A phenylalanine in a surface loop is the landmark of this site: a greasy aromatic ring, preceded by a glycine that has no side chain to shield it. The target is a DUF3343 domain-containing protein from Oscillospiraceae, possibly one domain of a longer chain, and the binder is a nanobody. The structures and binding effects described here were all computed; none was measured in a laboratory.

Target sequence: MNTTAVSMPSVTLAIKAKRMFNEQGFTCTVKRAANVSENGCTHMIVVNGAPEIVIAFLDKYNIAYGKLLGGAMPQ

Starting nanobody sequence: EVQLVESGGGLVQPGGSLRLSCVGSGRSLSTLSLGWYRQAPGQEPEFLARILRDGDAIYADSVKGRFTISRDLAKSTVYLQMDYLKPEDTAVYYCNAHNSRYGIDAWGQGTQVTVSS

Computed backbone of the complex, before any changes:
């Protein structure tokens, strides 16, 4: 099972993403970033899904995000 | 649990079309996110398309405009319509059903698509 972490500009956007992913059957948790990231991101989401799916989801629903932090496609 | 069986692969000439089917059993597909992937020899697996539980679809940029995902919940089937096929589309195509809140990540055994003149 792949997990994907993506930094988020605000807690509001992270919570929106969490709600939308959960509605579609993806487990998504919100975490506070340990430090303010280079892009000012204060939070991250961790999603049980491949990175390509997670990014395509965020793009489709116009949810702004910072950086893709990790993840791999299942084989 | 969930079992998936792909079909519809085969040999097709460039410019042709194929429709892949993936029949699911064990659970209603309405509770699952359903997707298609492919893998050619010597290449990493590639995400193609996914239909979300609410029926919305997401696509990889590489196939937008040529591939269409759809489903028929009454027949427990997800489809991939592939148009304007190119030799680069040659791969084994896999169906996936996912809902991590239920611990579901099911894959079919794949169907070979070969695009060659």
């Amino acid at each position: 099972m792949n997990t994907t972490a993506v930094s988020m500009p605000s807690v509001t956007l992270a919570i929106k993403a969490k709600r939308m992913f959960n509605e579609q059957g993806f487990t998504c948790t919100v975490k506070r970033a340990a430090n303010v990231s280079e892009n000012g991101c204060t939070h991250m989401i961790v999603v049980n899904g491949a990175p390509e799916i997670v990014i395509a989801f965020l793009d489709k629903y116009n949810i702004a995000y910072g950086k893709l932090l990790g993840g791999a496609m299942p084989q | 649990e969930v079992q998936l069986v792909e079909s519809g692969g085969g040999l097709v000439q460039p410019g042709g079309s194929l429709r892949l089917s993936c029949v699911g059993s064990g659970r209603s597909l309405s509770t699952l996110s359903l997707g298609w992937y492919r893998q050619a020899p010597g290449q990493e697996p590639e995400f193609l398309a996914r239909i979300l539980r609410d029926g919305d679809a997401i696509y990889a940029d590489s196939v937008k405009g040529r591939f269409t995902i759809s489903r028929d919940l009454a027949k427990s089937t997800v489809y991939l319509q592939m148009d304007y096929l190119k030799p680069e589309d040659t791969a084994v195509y896999y169906c996936n059903a996912h809902n991590s809140r239920y611990g579901i990540d099911a894959w079919g055994q794949g169907t070979q698509v070969t695009v060659s003149s």

The landmark ring is target Phe26, beside target Gly25. Around it lie the polar target residues Asn22, Glu23, Gln24 and Thr27, and a helical patch containing target Phe57, Lys60 and Tyr61. Numbers run sequentially along each chain shown. Each trial altered the working design, which was replaced only when a variant was predicted to bind better.

## Trial 1: position 56

The substitution was p.Asp56Phe, in CDR2 of the binder. The starting nanobody had no dependable modelled pose, so the contacts of Asp56 were unknown.

Binding was evaluated for p.Asp56Phe, which was predicted to neither help nor hurt appreciably. The working design stayed as it was. In the model, Phe56 lay against target Lys60. An aromatic ring can rest on the carbon chain of a lysine but gives up aspartate's opposite charge, so the two effects may have roughly cancelled.

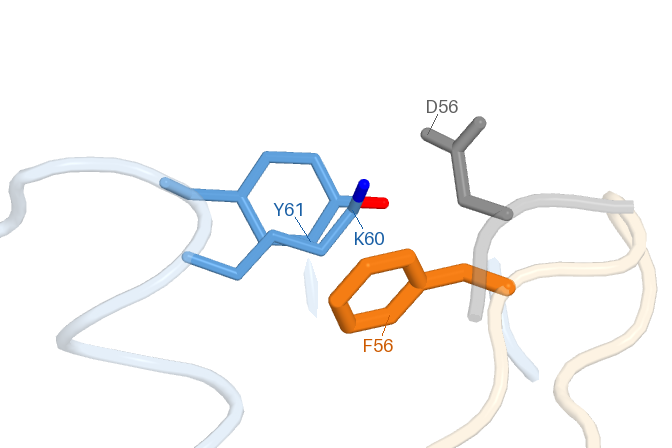
Close-up of p.Asp56Phe with target Lys60 and Tyr61; the old side chain is gray, the new one orange and the target's residues blue. In every panel, a dashed line is a polar contact in that particular model; a bond that most other predictions lack is treated as absent in the text.

## Trial 2: positions 32 and 99

The pair was p.Leu32Tyr + p.Asn99Ser, in CDR1 and CDR3. Neither original residue had a reliable modelled contact.

p.Leu32Tyr + p.Asn99Ser, when placed in the working design, was predicted to shift binding unfavorably, and the pair was dropped. The variant had no trustworthy pose either, so the contacts offered no explanation, and the two effects could not be separated.

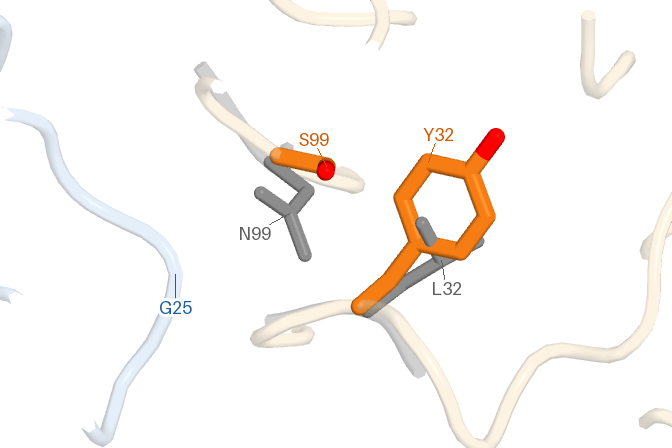
Close-up of p.Leu32Tyr + p.Asn99Ser with target Gly25.

## Trial 3: position 53

p.Arg53Gln replaced a long, positively charged CDR2 side chain with a shorter, neutral, polar one. What Arg53 touched was still unclear.

The p.Arg53Gln variant was scored, and the predicted verdict was detrimental. Arginine stayed. With no dependable pose before or after, the cause remained open.

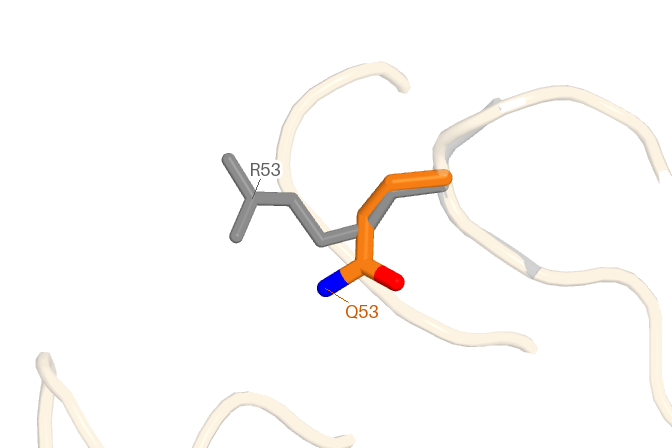
Close-up of p.Arg53Gln, with the old binder laid onto the new pose; no target residue is close enough to be drawn.

## Trial 4: position 54

p.Asp54Asn changed a neighboring CDR2 residue, swapping a negatively charged side chain for a neutral one of nearly the same size. The contacts of Asp54 were not reliably modelled.

In terms of binding, p.Asp54Asn was predicted to be an improvement over the working design, and Asn54 was carried forward. A usable pose now appeared: Asn54 sat against target Gln24 and hydrogen-bonded to it through its own backbone. Losing a charge beside a neutral, polar glutamine may have lowered the cost of burying this position.

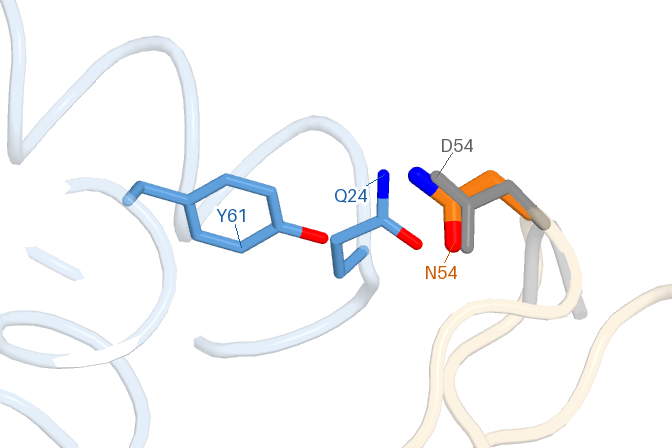
Close-up of p.Asp54Asn with target Gln24 and Tyr61.

## Trial 5: positions 99 and 105

The pair was p.Asn99Gly + p.Asp105Asn, both in CDR3. Asn99 rested on target Gly25, while the side chain of Asp105 hydrogen-bonded to the backbone of target Met1.

With p.Asn99Gly + p.Asp105Asn applied to the binder, binding was predicted to go down sharply. The pair was rejected. Neither new residue had a dependable modelled contact. Glycine removes the whole side chain at position 99, which may have cost contact with Gly25, but the share owed to Asp105 is unknown.

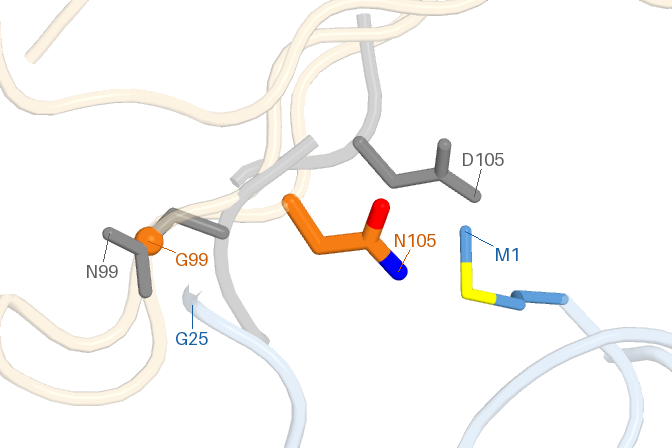
Close-up of p.Asn99Gly + p.Asp105Asn with target Met1 and Gly25.

## Trial 6: positions 52 and 98

The pair was p.Leu52Phe + p.His98Leu. In CDR2, Leu52 nestled among target Gln24, Phe26, Phe57 and Tyr61. In CDR3, His98 lay against target Met1 and Phe26.

It was p.Leu52Phe + p.His98Leu whose consequences were computed next: binding was predicted to worsen, and both original residues stayed. The model lost its confident pose. Phenylalanine is bulkier than leucine and may have fitted poorly among those four residues, though the histidine change could also have contributed.

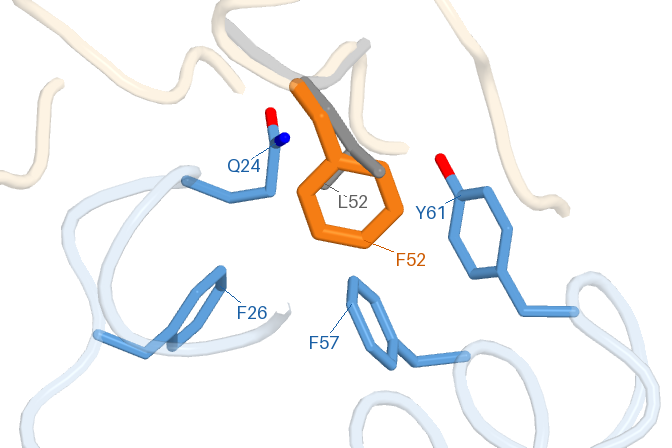
Close-up of p.Leu52Phe with target Gln24, Phe26, Phe57 and Tyr61.

## Trial 7: positions 53 and 98

The pair was p.Arg53Ile + p.His98Phe. The Arg53 side chain hydrogen-bonded to the backbone of target Glu23, and the residue also met target Gln24 through a backbone hydrogen bond and side-chain contact. His98 still touched target Met1 and Phe26.

Binding was evaluated for p.Arg53Ile + p.His98Phe, which was predicted to help by a large margin. Both residues joined the working design. Ile53 gave up the bond to Glu23 but kept both links to Gln24; Phe98 kept the contacts with Met1 and Phe26. A few contacts elsewhere disappeared. More nonpolar surface near Phe26 is a plausible benefit, but the pair does not show which change mattered more.

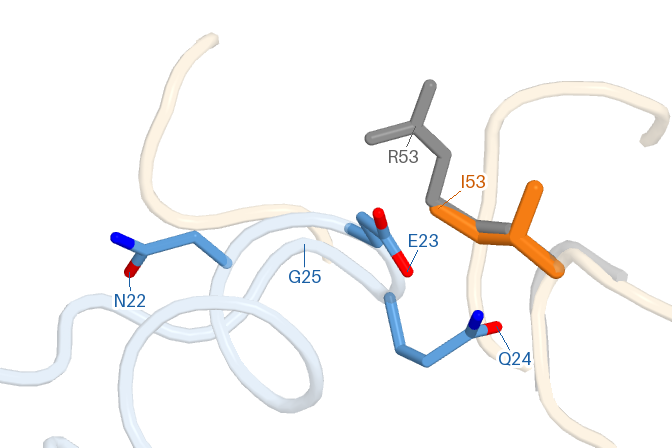
Close-up of p.Arg53Ile with target Asn22, Glu23, Gln24 and Gly25.

## Trial 8: positions 98 and 101

The pair was p.Phe98Ser + p.Arg101Thr, in CDR3. Phe98 covered target Met1 and Phe26, and Arg101 lay along target Asn22.

p.Phe98Ser + p.Arg101Thr, when placed in the working design, was predicted to shift binding strongly in the wrong direction. It was not kept. Ser98 held no lasting contact, Thr101 only grazed Asn22 and Gly25, and binder Ser100 lost its hydrogen bonds to target Thr27. A small polar serine cannot replace the ring's nonpolar surface, a likely part of the loss.

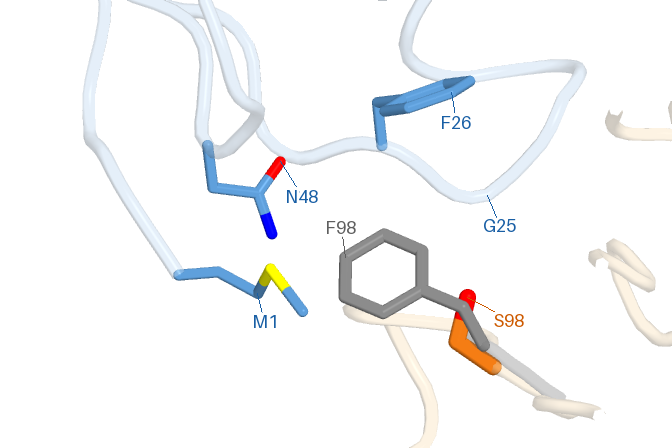
Close-up of p.Phe98Ser with target Met1, Gly25, Phe26 and Asn48.

## Trial 9: positions 57 and 100

The pair was p.Ala57Arg + p.Ser100Gly. Ala57, in CDR2, made a backbone hydrogen bond to target Lys60. Ser100, in CDR3, paired backbone to backbone with target Gly25, while its side chain hydrogen-bonded to Thr27 and to the backbone of Gly25 and Thr27.

The p.Ala57Arg + p.Ser100Gly variant was scored, and the predicted verdict was detrimental. The working design was unchanged. Gly100 kept only the backbone pairing, and Arg57 had just a slight contact with Lys60. Two positive charges facing each other there may have repelled, alongside the loss of serine's bonds.

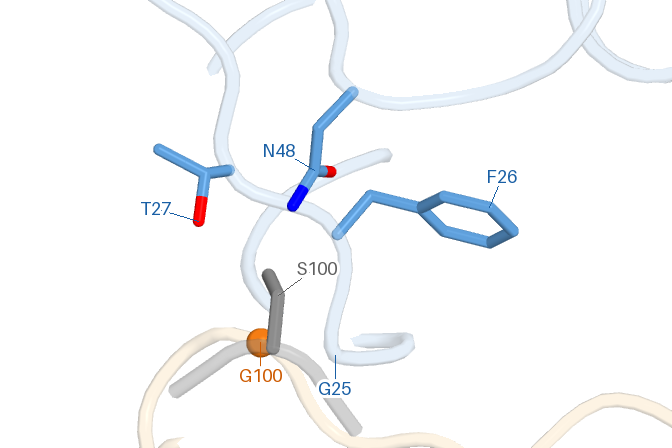
Close-up of p.Ser100Gly with target Gly25, Phe26, Thr27 and Asn48.

## Trial 10: positions 53 and 101

The pair was p.Ile53Asn + p.Arg101Gln. Ile53 contacted target Gln24 with its side chain and backbone; Arg101 rested on target Asn22.

In terms of binding, p.Ile53Asn + p.Arg101Gln was predicted to be a large step backward from the working design, and it was set aside. Yet hydrogen bonds had been added: Asn53 to the backbone of Gln24, and Gln101 to the backbone of Asn22 and Phe26. Burying a polar side chain at position 53 may have cost more than its new bond returned.

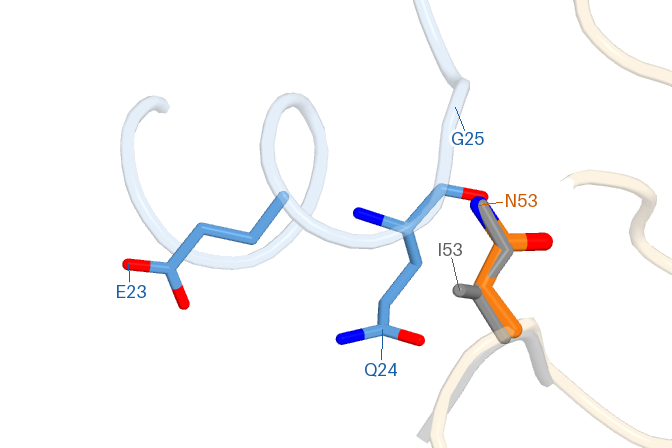
Close-up of p.Ile53Asn with target Glu23, Gln24 and Gly25.

## Trial 11: position 101

p.Arg101Gln was now tried alone, against the same arginine contact with target Asn22.

With p.Arg101Gln applied to the binder, binding was predicted to stay about flat, and Arg101 was retained. The Gln101 side chain hydrogen-bonded to the backbone of Asn22 and Phe26, while binder Asp105 lost its contact with Met1. These changes may have offset one another. The result also suggests that Ile53Asn caused most of the preceding pair's loss, unless the two interacted.

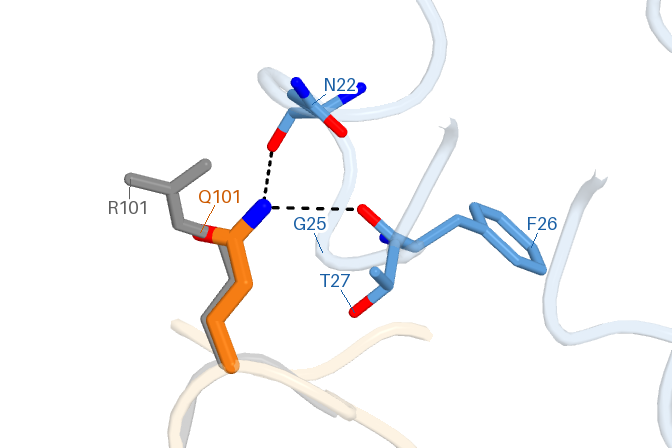
Close-up of p.Arg101Gln with target Asn22, Gly25, Phe26 and Thr27.

## Trial 12: positions 33 and 53

The pair was p.Ser33Thr + p.Ile53Arg. Ser33, in CDR1, lightly brushed target Gln24 and Phe26; Ile53 held its contacts with Gln24.

It was p.Ser33Thr + p.Ile53Arg whose consequences were computed: binding was predicted to worsen, so neither was adopted. Arg53 regained the hydrogen bond to the Glu23 backbone and kept its links to Gln24, and Thr33 rested on Phe26. Contacts with Lys60 and Met1 were lost elsewhere. Burying arginine's charge may have outweighed the regained bond, though threonine's part is unresolved.

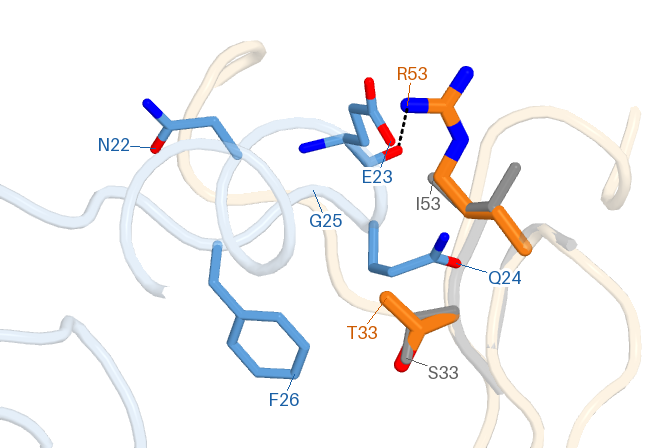
Close-up of p.Ser33Thr + p.Ile53Arg with target Asn22, Glu23, Gln24, Gly25 and Phe26.

## Trial 13: positions 99 and 100

The pair was p.Asn99His + p.Ser100Val. Asn99 touched target Gly25, and Ser100 supplied its backbone pairing and side-chain hydrogen bonds to Gly25 and Thr27.

Binding was evaluated for p.Asn99His + p.Ser100Val, which was predicted to make little difference either way. The original pair stayed. His99 remained against Gly25. Val100 kept the backbone pairing and exchanged serine's side-chain bonds for contact with Phe26, Thr27 and Asn48, a trade of polar for nonpolar contact that may have come out even.

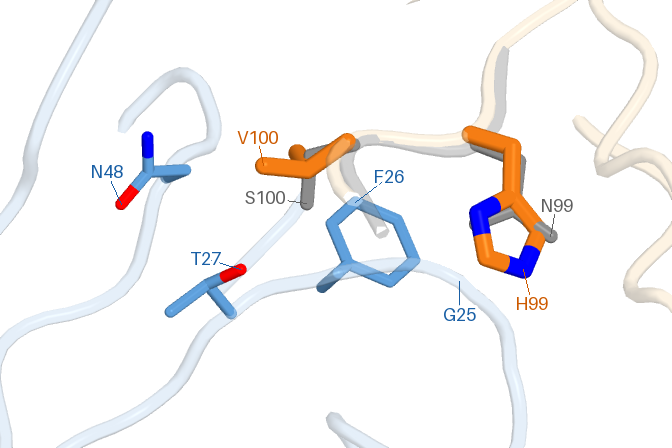
Close-up of p.Asn99His + p.Ser100Val with target Gly25, Phe26, Thr27 and Asn48.

## Trial 14: positions 53 and 100

The pair was p.Ile53Ser + p.Ser100Gly. It removed isoleucine's nonpolar contact with Gln24 and serine's side-chain bonds around Gly25 and Thr27.

p.Ile53Ser + p.Ser100Gly, when placed in the working design, was predicted to shift binding heavily against the binder, and was discarded. No reliable pose remained. Both substitutions shrink the side chain, so lost contact surface is a reasonable suspicion, with the blame undivided.

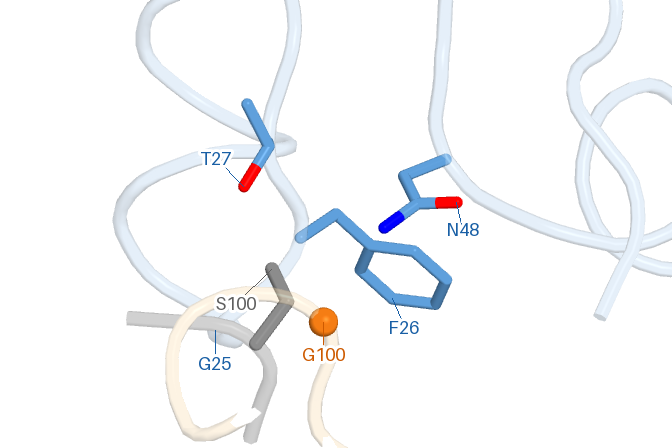
Close-up of p.Ser100Gly with target Gly25, Phe26, Thr27 and Asn48.

## Trial 15: positions 33 and 101

The pair was p.Ser33Asp + p.Arg101Thr. Ser33 brushed Gln24 and Phe26, and Arg101 lay against Asn22.

The p.Ser33Asp + p.Arg101Thr variant was scored, and the predicted verdict was strongly detrimental. The working design held. The pose was no longer dependable. A negative charge near the Phe26 ring may have been unwelcome, but threonine's shorter reach could equally have mattered.

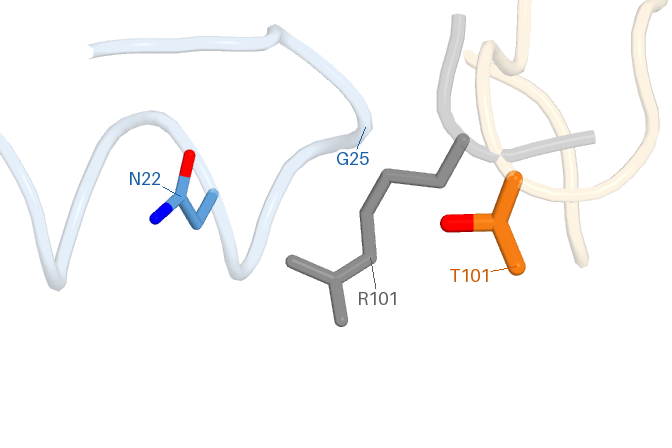
Close-up of p.Arg101Thr, with the variant laid onto the earlier design's pose, and target Asn22 and Gly25.

## Trial 16: positions 50 and 101

The pair was p.Arg50Leu + p.Arg101Gln. Arg50, in CDR2, made marginal contact with target Phe26 and Ile53; Arg101 rested on Asn22.

In terms of binding, p.Arg50Leu + p.Arg101Gln was predicted to be an improvement over the working design, and both were carried forward. Leu50 touched the same two residues just as lightly, and Gln101 now only skimmed Gly25. Elsewhere, the Ser33 side chain gained a hydrogen bond to the Gln24 backbone, while Phe98 moved from Met1 onto Gly25. Since Gln101 alone had been neutral, Leu50 may have supplied the gain by placing a nonpolar side chain near Phe26 and Ile53, though a joint effect is possible.

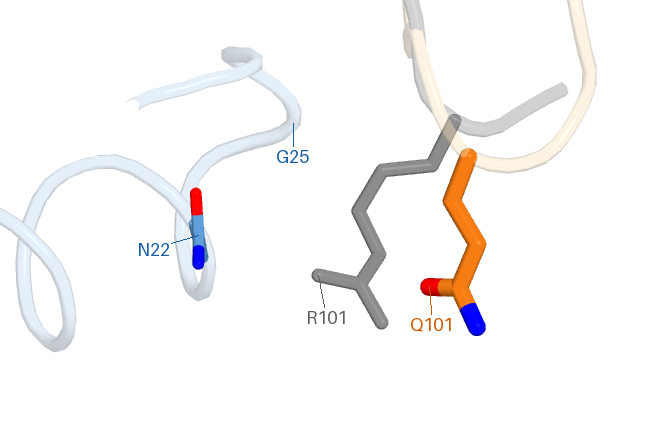
Close-up of p.Arg101Gln with target Asn22 and Gly25.

## Trial 17: position 100

p.Ser100Leu was tried alone. Ser100 paired backbone to backbone with Gly25, and its side chain hydrogen-bonded to the Gly25 backbone and to Thr27, which it also touched.

With p.Ser100Leu applied to the binder, binding was predicted to go up, and Leu100 entered the working design. Leu100 kept the backbone pairing but lost serine's other contacts. Meanwhile, binder Gln101 gained a hydrogen bond to Asn22 and lay against it. Those contacts only partly account for the gain; leucine's greater nonpolar character may also have helped.

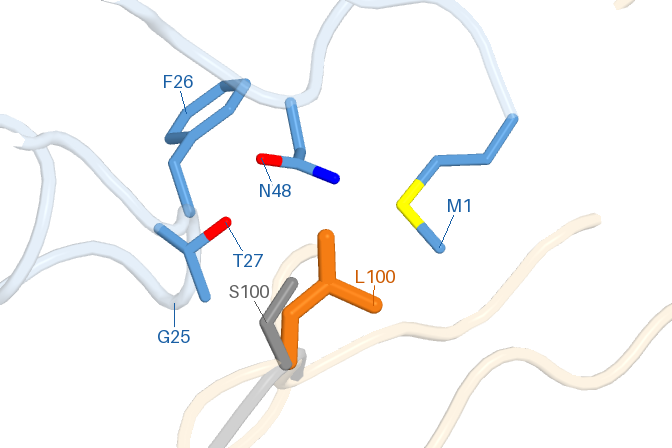
Close-up of p.Ser100Leu with target Met1, Gly25, Phe26, Thr27 and Asn48.

## Trial 18: positions 98 and 99

The pair was p.Phe98Ala + p.Asn99Gly. Phe98 covered target Gly25 and Phe26, and Asn99 rested on Gly25.

It was p.Phe98Ala + p.Asn99Gly whose consequences were computed: binding was predicted to worsen greatly, and the pair was refused. Neither new residue held a lasting contact, and links from binder Ser33, Leu100 and Gln101 also vanished. Removing most of two side chains probably stripped away needed contact surface, but the pair does not apportion the loss.

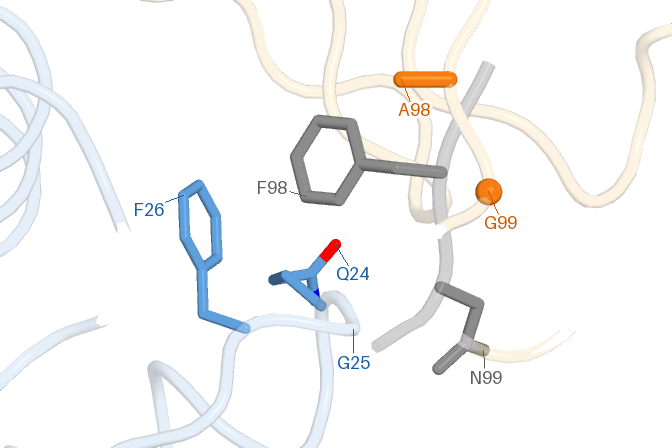
Close-up of p.Phe98Ala + p.Asn99Gly with target Gln24, Gly25 and Phe26.

## The design that emerged

The best design overall was the one carrying p.Arg50Leu + p.Arg53Ile + p.Asp54Asn + p.His98Phe + p.Ser100Leu + p.Arg101Gln. It was predicted to bind far better than the starting nanobody, with a confidently modelled interface.

Final nanobody sequence: EVQLVESGGGLVQPGGSLRLSCVGSGRSLSTLSLGWYRQAPGQEPEFLALILINGDAIYADSVKGRFTISRDLAKSTVYLQMDYLKPEDTAVYYCNAFNLQYGIDAWGQGTQVTVSS

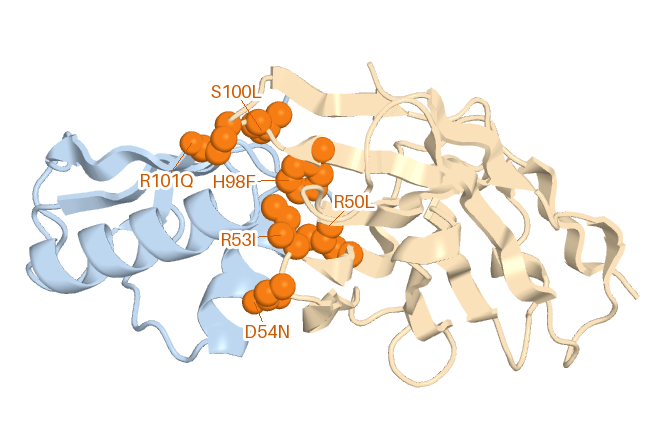
The whole final complex, with the target pale blue, the binder pale orange, and the side chains that differ from the start shown as orange spheres.

## What this target wants from a binder

The predictions favored nonpolar side chains around target Phe26. At binder position 98, phenylalanine is the choice to keep: serine and alanine each accompanied large losses, though always with a partner change. Leu52 fills the space between Phe26 and the helical patch, and the one larger replacement tried, also in a pair, fared worse.

Position 53 favored isoleucine against Gln24. Asparagine, serine and arginine all came with losses, even when hydrogen bonds were gained. Next to it, neutral Asn54 was preferred to aspartate, a result seen in isolation.

At position 100, leucine was favored over serine. Valine was roughly neutral in a pair, and both glycine pairs lost. Position 99 appears to need a side chain that rests on Gly25: asparagine served, histidine was tolerated, and glycine appeared only in strongly losing pairs. Position 101 accepted glutamine, which can reach Asn22, whereas threonine appeared only in poor pairs.

At the edge, Ala57 offers a backbone hydrogen bond to Lys60, and adding a positive charge there looks unwise. What to avoid, then, is trimming the CDR3 side chains that cover Gly25 and Phe26, or trading nonpolar contact at position 53 for an extra hydrogen bond.